Shaping a minibinder to the surface of a bdelloid glutathione transferase

A site that mixes charged groups with aromatic rings poses two chemical problems at once. A binder must cover nonpolar surface, and it must also compensate the polar groups from which it strips water. The site considered here, on a glutathione transferase from Bdelloidea, is of this kind, with arginine and lysine lying among tryptophan, tyrosine and asparagine side chains.

The target sequence is: MSSKGELILGYWDIRGFVEPSRLLLHYTKTPFQNKLYRIGDAPDYSREEWLKEKSTLGLDFPNLPYLIDGDLKLSQSKAILCHLGRKCNLMGKTEHETSMIEQLIDQADDLRRDLNNVCYRAINFEAVKKTFCETTLPTHLKMYDDFLTKHGKKWLLGDQLTAADFQLFEYIDCCWLLSNDTWEEYPRVLKYMKEFREVPELKKYLDGEHEKRPINGKTAKFGGAAVKHEEKKKEEKKPDTNETEAAPIEEKK

The starting minibinder, of 66 residues, is: MMRRRATEAEVRALAARLRRYYDENRGADPELTMADVIAYAAGYDYHDNLDLLYDLYGRLYRVLTA

Computed backbone of the complex, before any changes:
Amino acid sequence: MSSKGELILGYWDIRGFVEPSRLLLHYTKTPFQNKLYRIGDAPDYSREEWLKEKSTLGLDFPNLPYLIDGDLKLSQSKAILCHLGRKCNLMGKTEHETSMIEQLIDQADDLRRDLNNVCYRAINFEAVKKTFCETTLPTHLKMYDDFLTKHGKKWLLGDQLTAADFQLFEYIDCCWLLSNDTWEEYPRVLKYMKEFREVPELKKYLDGEHEKRPINGKTAKFGGAAVKHEEKKKEEKKPDTNETEAAPIEEKK
Amino acid sequence: MMRRRATEAEVRALAARLRRYYDENRGADPELTMADVIAYAAGYDYHDNLDLLYDLYGRLYRVLTA
Repeated sequence: MSSKGELILGYWDIRGFVEPSRLLLHYTKTPFQNKLYRIGDAPDYSREEWLKEKSTLGLDFPNLPYLIDGDLKLSQSKAILCHLGRKCNLMGKTEHETSMIEQLIDQADDLRRDLNNVCYRAINFEAVKKTFCETTLPTHLKMYDDFLTKHGKKWLLGDQLTAADFQLFEYIDCCWLLSNDTWEEYPRVLKYMKEFREVPELKKYLDGEHEKRPINGKTAKFGGAAVKHEEKKKEEKKPDTNETEAAPIEEKK
Repeated sequence: MMRRRATEAEVRALAARLRRYYDENRGADPELTMADVIAYAAGYDYHDNLDLLYDLYGRLYRVLTA
């Protein structure tokens, strides 16, 4: 009871990199403490709640997110997701499947990191968003659409959800919130997203806490406050416009 | 690539660059704020680590608004 029933998942009160793990735990109905650390308001953005505990939790590499599972104390969001996937028997039935799941988790992680590069660009945000939505995002979406089409399966690995699906759904949903496009060129991705939202074990969470939680931290240009799913309209192609773009701040290296 | 906590000297050097950027661009962009400039700088290398991001943000803010 104690070691198996005392999961603590710690993170900021955002979806960020830990939300795939939250989705997995809700799907499996695994009891856990969802330990939330608040960021104070501008201009201080105080981290006092986290700093109070950061050095005393027994983590080898103190950071958010973290997981405490009995004697096991982990940071790193992908390590946490994979641990929970193994614990809940959602990391494949063979080493072949497990390797495929790990590859898909890393592929989806690349997408979220590309999205973060956009969302935290407080200068030139609209230009950076436009480039991402016209080049980088379509590249990712086509890869997933092709993968789902070629394998013809309901979920990434077959008839049952795996840890990879929580990672991919979460991160393409975050991109969906940013994008103004209807994604009609990626019908398998759209179907996948719709079917995921219809999973009975997840519906209450997706409609409740998940929808209300911001995807990013408070200083992000996009997603620092909750973003609601709104119906999208197909956009008509517009004539090119000449816009003056501010030069980006020279980058430190 | 600041994957570690910035030193005090690095914060002051960055703050000086950010003040120049702000001063040079606020005329052409009257909606530009120092908070935007600080958020951009802190988010550039640290969007994957909010603990470090907010640490840098607060330190830059103190220097630039003192």

All structures and effects described here are computed predictions, and none is measured. At each step, substitutions chosen by a script are applied to the running best, and they are carried forward only if the variant improves on it.

In step 1, the M2R+H47M+N49D variant is predicted to preserve the interaction at about its starting level. Binder His47, in a loop, lies against target Asn116, Asn117 and Tyr120. Methionine keeps these neighbours, exchanging a hydrogen bond to Asn117 for one from its backbone to Asn116. Nearby, binder Asp49 hydrogen-bonds to target Asn63, which asparagine only grazed, while position 2 has no stable contact. The starting design remains the running best.

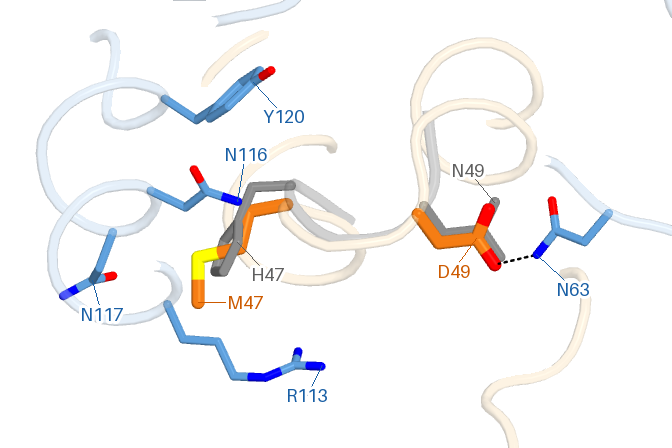
H47M and N49D near target Asn63, Asn116, Asn117 and Tyr120, with old side chains in gray, new ones in orange and target residues in blue. In every panel, a dashed line is a polar contact in that particular model; a bond that most other predictions lack is treated as absent in the text.

In step 2, the predicted effect of N49D+D51E is much weaker binding. Asp51, in the binder's third helix, forms salt bridges with target Arg47 and Lys54 and both touches and hydrogen-bonds to Trp50. Glutamate retains only the Lys54 bridge, and the binder shifts, although its Asp49 again bonds to target Asn63. Position 51 keeps its charge, so the extra methylene may be the difficulty.

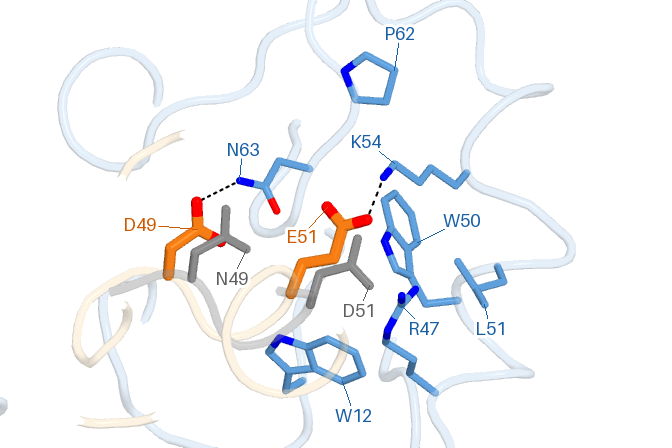
D51E and N49D near target Arg47, Trp50, Lys54 and Asn63.

According to the prediction for step 3, G43M+Y57M binds far worse than the running best. Gly43, in the binder's second helix, sits just within reach of target Tyr120, and Tyr57, in the third, rests on target Tyr45 and Thr219. The variant cannot be placed reliably, so crowding at position 43 and loss of the ring at 57 remain conjectural causes.

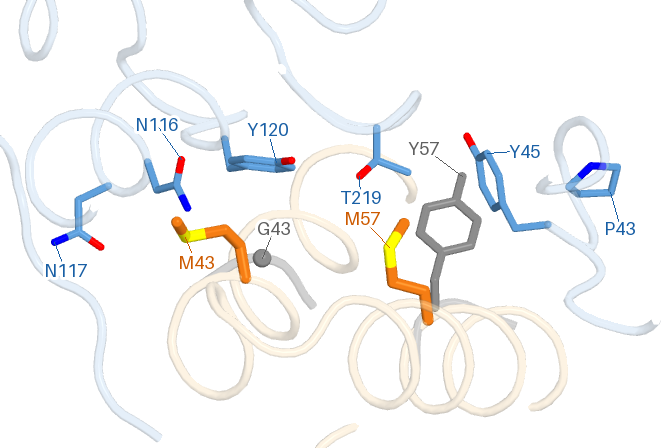
Y57M and G43M with target Tyr45, Tyr120 and Thr219.

In step 4, the M2R+H47M form is predicted to perform better than the running best. Binder Met47 makes its backbone hydrogen bond to target Asn116 and lies along Asn116, Asn117, Tyr120 and now Arg121. A flexible side chain may follow this helical surface better than a ring, although binder Arg2, without a stable contact, could also contribute. Both substitutions are carried forward. Step 1 differs only by N49D, which apparently cancels the gain in this setting.

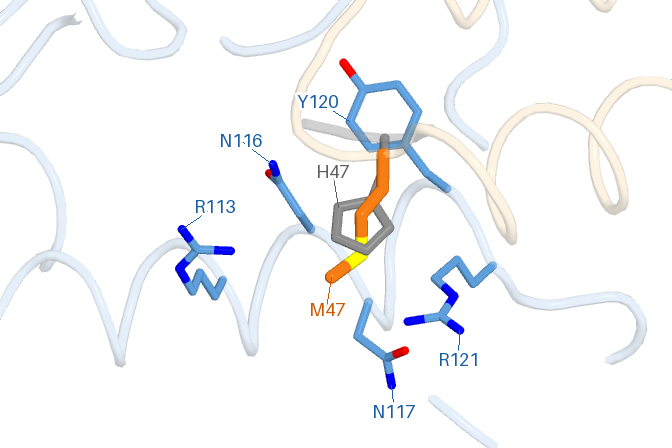
H47M beside target Asn116, Asn117, Tyr120 and Arg121.

Predicted binding is impaired in step 5, which applies N49D+D51E to the new running best. Binder residue 49 hydrogen-bonds to target Asn63 as either amide or acid. Binder Glu51 holds target Trp50 and Lys54 and reaches Leu51, but loses the Arg47 salt bridge, for which the added packing may be poor compensation.

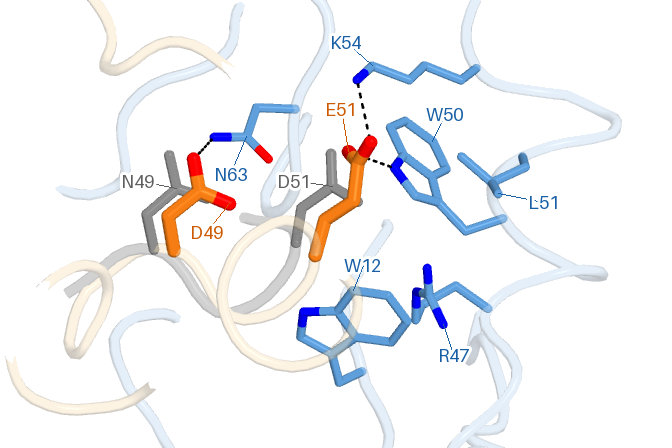
D51E and N49D with target Arg47, Trp50, Leu51, Lys54 and Asn63.

Step 6 models D51E+Y54L, which appears to impair binding. Binder Glu51 again gives up target Arg47. One helical turn along, Leu54 keeps the tyrosine's packing against target Ile39, Tyr45 and Arg47, but loses Thr219 and a hydrogen bond to the Lys218 backbone. Binder Leu50 also leaves target Tyr120. Either substitution could account for the decline.

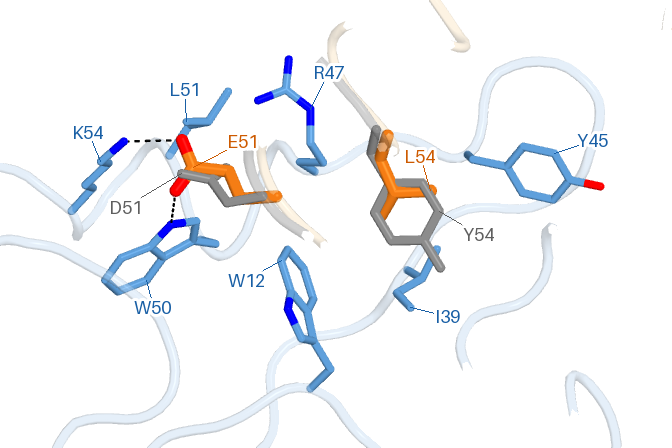
D51E and Y54L among target Ile39, Tyr45, Arg47, Trp50 and Lys54.

In the R2P+A6L variant of step 7, the computed interaction is weakened. Both positions lie in the binder's N-terminal loop and lack stable target contacts before and after. Binder Asp55 gains packing against target Arg47, so the contacts do not explain the loss.

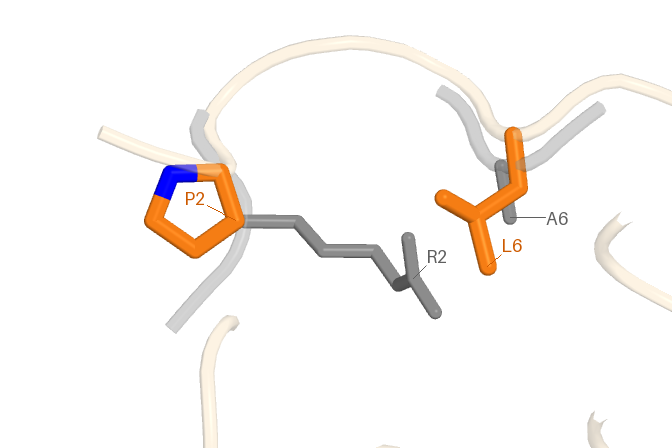
R2P and A6L, with no target residue close enough to be drawn.

In step 8, the expected effect of D48Q+Y57W is much weaker binding. Asp48, in the loop before the binder's third helix, touches target Phe17, forms a salt bridge with Arg113 and hydrogen-bonds to Asn116. Glutamine reduces the bridge to a hydrogen bond and loses Asn116. Binder Trp57 keeps the tyrosine's partners and bonds to the backbone of target Pro43, but binder Leu53 parts from target Thr219. The lost charge pair is a plausible cause, as is the bulkier ring.

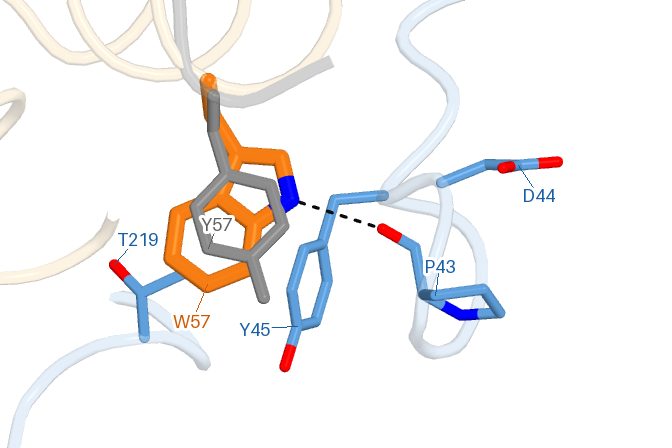
Y57W beside target Pro43, Tyr45 and Thr219.

According to the prediction for step 9, R26K+D48G binds worse than the running best. Position 26, in the binder's first helix, has no stable contact with either side chain. Gly48 only brushes target Phe17 and Asn116 and offers Arg113 no carboxylate, which again suggests that the acid matters. A salt bridge between binder Asp36 and target Lys221 also disappears.

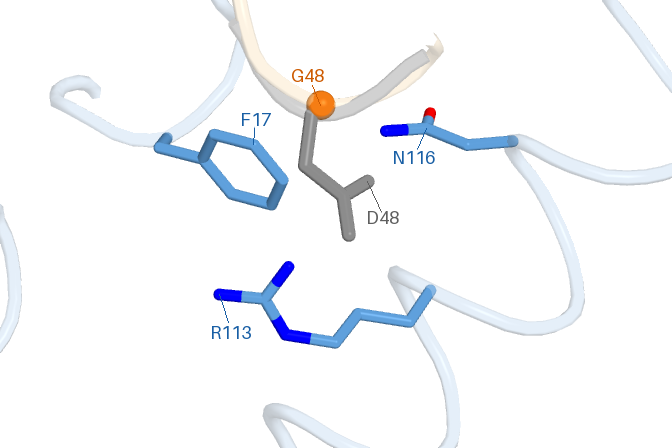
D48G near target Phe17, Arg113 and Asn116.

In step 10, the L50E+D51E form is expected to perform far worse than the running best. Leu50, at the start of the binder's third helix, lies against target Trp12 and Tyr120. Glu50 instead sits among target Tyr11, Trp12 and Phe17, where a hydrogen bond to Tyr11 probably cannot repay the desolvation of a charge. The binder shifts, its Glu51 loses target Arg47, and its Met47 leaves target Asn116 and Asn117.

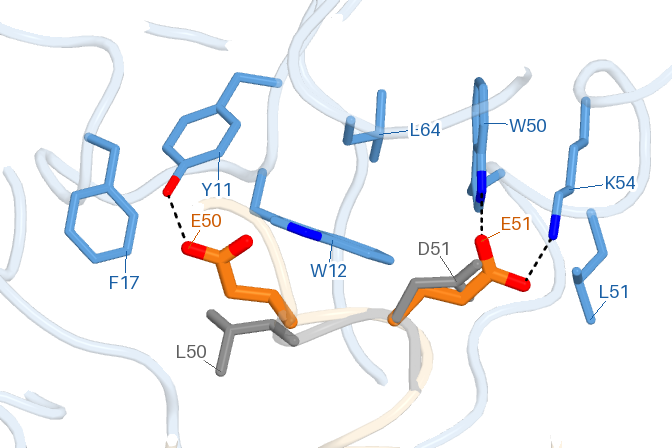
D51E and L50E among target Tyr11, Trp12, Phe17, Trp50 and Lys54.

In terms of modelled binding, the G43Y+L53N+Y57F variant of step 11 is impaired. Binder Tyr43 reaches target Asn116, Asn117 and Tyr120, hydrogen-bonding to Asn117, but seems to displace binder Met47 from both asparagines. In the third helix, Leu53 had covered target Tyr120 and Thr219, whereas the polar Asn53 scarcely meets Thr219. Binder Phe57 preserves the tyrosine's packing, making the other substitutions likelier causes.

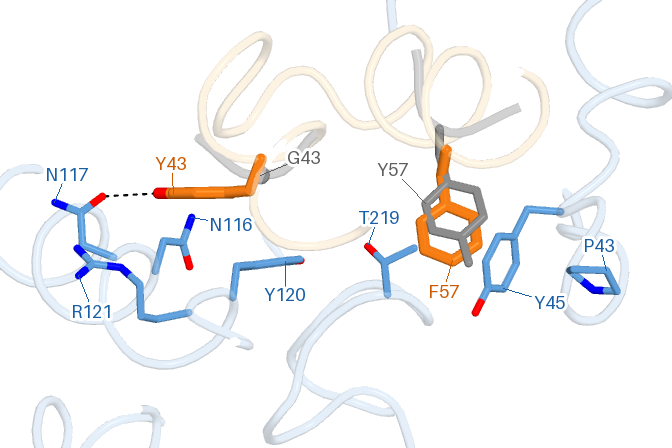
Y57F and G43Y with target Tyr45, Asn116, Asn117, Tyr120 and Thr219.

Step 12 models A39H+D48Y, which appears to impair binding severely. Ala39, in the binder's second helix, lightly touches target Tyr120 and Thr219, and may have little room to grow. Tyrosine at binder position 48 removes the charge that paired with target Arg113. No dependable bound arrangement emerges, so the new contacts are unknown.

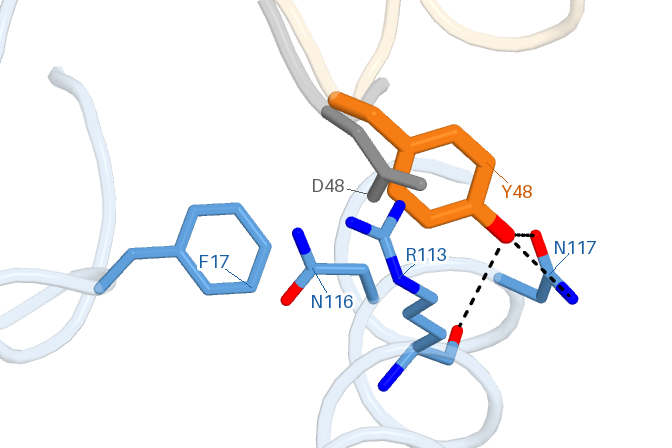
D48Y with target Phe17, Arg113, Asn116 and Asn117.

In the N49D+D51E+Y54L variant of step 13, the predicted interaction is weakened. Binder Asp49 keeps the bond to target Asn63, and Glu51 here bridges both target Arg47 and Lys54 but lacks the hydrogen bond to Trp50. Binder Leu54 gains target Trp12 while losing Lys218 and Thr219. Elsewhere, binder Met47 and Leu50 leave target Tyr120, and binder Asp36 leaves target Lys221, so the cost may be spread widely.

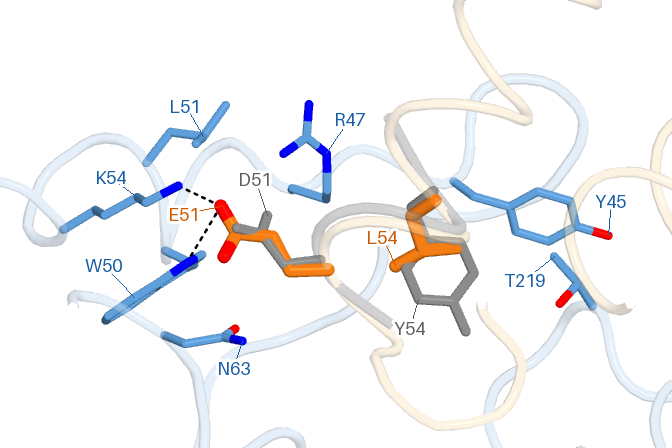
D51E and Y54L near target Tyr45, Arg47, Trp50, Lys54 and Thr219.

In step 14, the predicted effect of D45Y+L52A is stronger binding. Neither original residue has a stable target contact. Tyr45, in the binder's second helix, now just grazes target Arg121, and Ala52, in the third, remains without a partner. These contacts are too slight to explain the gain. Both substitutions join the running best.

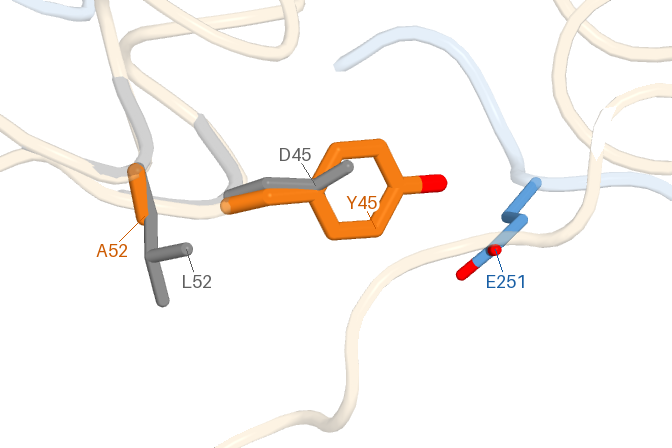
D45Y and L52A with target Glu251.

According to the prediction for step 15, N49D+D51E binds worse than this updated running best. The bond to target Asn63 persists, and binder Glu51 keeps both salt bridges but loses the hydrogen bond to target Trp50. Binder Met47 leaves target Arg121, and binder Arg5 approaches the like charges of target Arg47 and Lys54. In no variant does glutamate reproduce all the polar contacts of Asp51, which suggests that the shorter acid fits better.

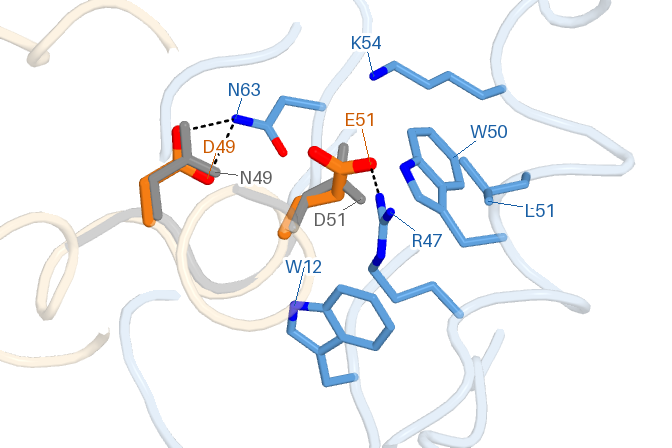
D51E and N49D beside target Trp12, Arg47, Trp50, Lys54 and Asn63.

In step 16, the A6L+N49D+Y54L form is predicted to perform better than the running best. Binder Leu6 has no stable contact, Asp49 keeps target Asn63, and Leu54 covers target Ile39, Tyr45 and Arg47 without reaching Lys218 or Thr219. Binder Tyr21 gains a hydrogen bond to the backbone of target Ala246, but Met47 and Leu50 lose target Tyr120, and Arg5 nears positive target residues. This mixed exchange does not readily explain the gain. All three substitutions are carried forward, although each has appeared in a losing combination. The contrast with step 13 casts further suspicion on D51E, without isolating it.

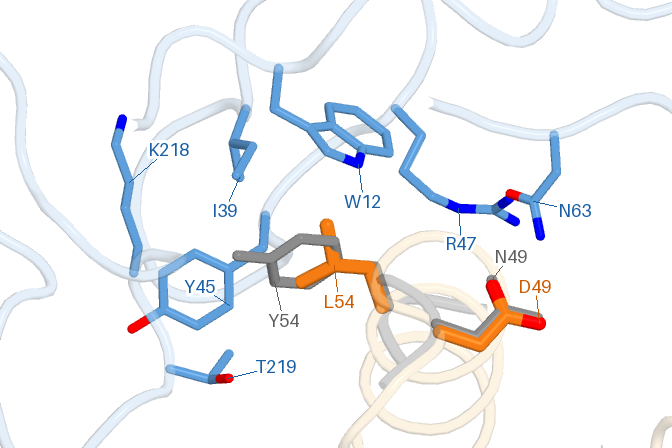
Y54L and N49D near target Ile39, Tyr45, Arg47 and Asn63.

Computed binding is impaired in the M47F+L54Y+T65S variant of step 17. Binder Phe47 keeps the backbone bond to target Asn116 and trades Arg121 for Arg113 and Tyr120, while neighbouring binder Asp48 loses its own bond to Asn116. Binder Tyr54 recovers target Lys218 and Thr219, and position 65, late in the third helix, has no stable contact either way. The rigid phenyl ring may disturb the loop, but its effect is not separated from the others.

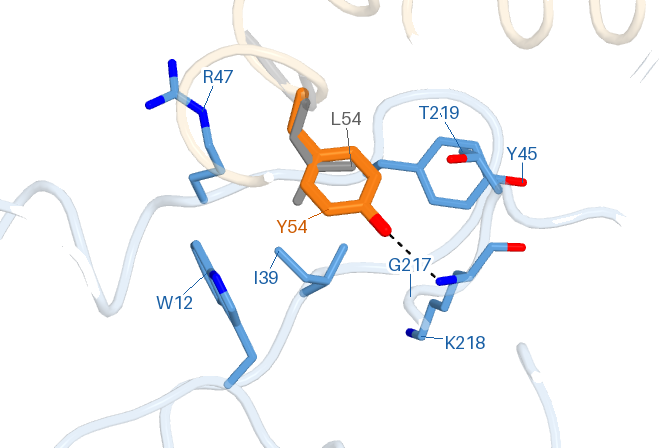
L54Y among target Ile39, Tyr45, Arg47, Lys218 and Thr219.

Step 18 models D48Q+L53A, which appears to impair binding greatly. Binder Gln48 hydrogen-bonds to target Asn116 and the Arg113 backbone but cannot form the salt bridge, and binder Ala53 loses the leucine's contacts with target Tyr120 and Thr219. Removing a charge pair and a nonpolar contact together may account for the size of the loss.

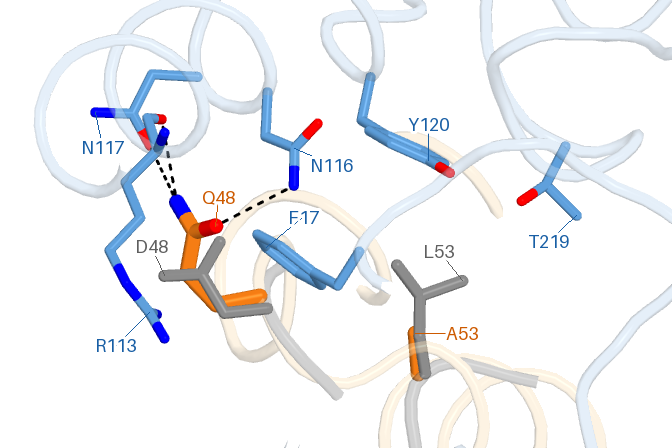
D48Q and L53A with target Arg113, Asn116, Tyr120 and Thr219.

The best design overall is that of step 16, carrying M2R+A6L+D45Y+H47M+N49D+L52A+Y54L. It is predicted to bind far better than the starting design, and its interface is modelled with confidence.

Its sequence is: MRRRRLTEAEVRALAARLRRYYDENRGADPELTMADVIAYAAGYYYMDDLDALLDLYGRLYRVLTA

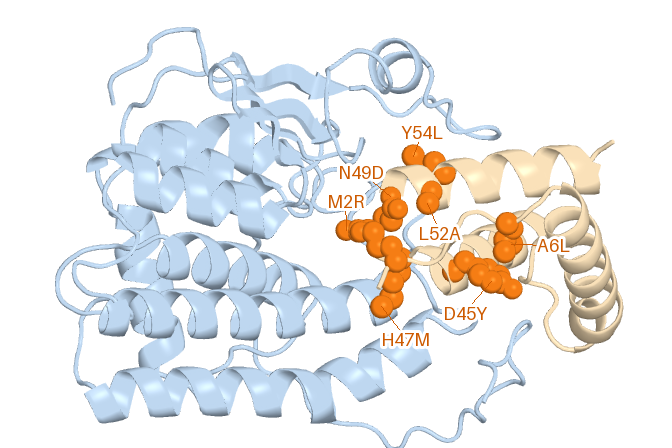
The whole final complex, with the target in pale blue, the binder in pale orange and the side chains that differ from the start as orange spheres.

The predictions favor a binder whose central loop and third helix present short acids to the target's basic residues. Binder Asp48 pairs with target Arg113, Asp51 engages target Arg47, Lys54 and Trp50, and Asp55 also pairs with target Arg47. Around these acids, they favor nonpolar or aromatic side chains: methionine at 47 along target Asn116, Asn117 and Arg121, leucine at 50 on target Trp12, leucine at 53 on target Tyr120 and Thr219, and tyrosines at 57 and 61 on target Tyr45 and Pro43, respectively. Binder position 54 accommodates leucine or tyrosine, and position 49 reaches target Asn63 as asparagine or aspartate. In the final model, binder Asp36 pairs with target Lys221, while binder Tyr21, Tyr40, Tyr44 and Tyr45 meet the target's C-terminal tail.

The predictions disfavor removing the charge at binder position 48, lengthening the acid at 51, placing a charge at 50, making 53 small or polar, and adding bulk at 39 or 43. Each of these changes is tested only alongside others, so the inference is firmest for Asp48 and Asp51, whose replacement repeatedly accompanies weaker predicted binding.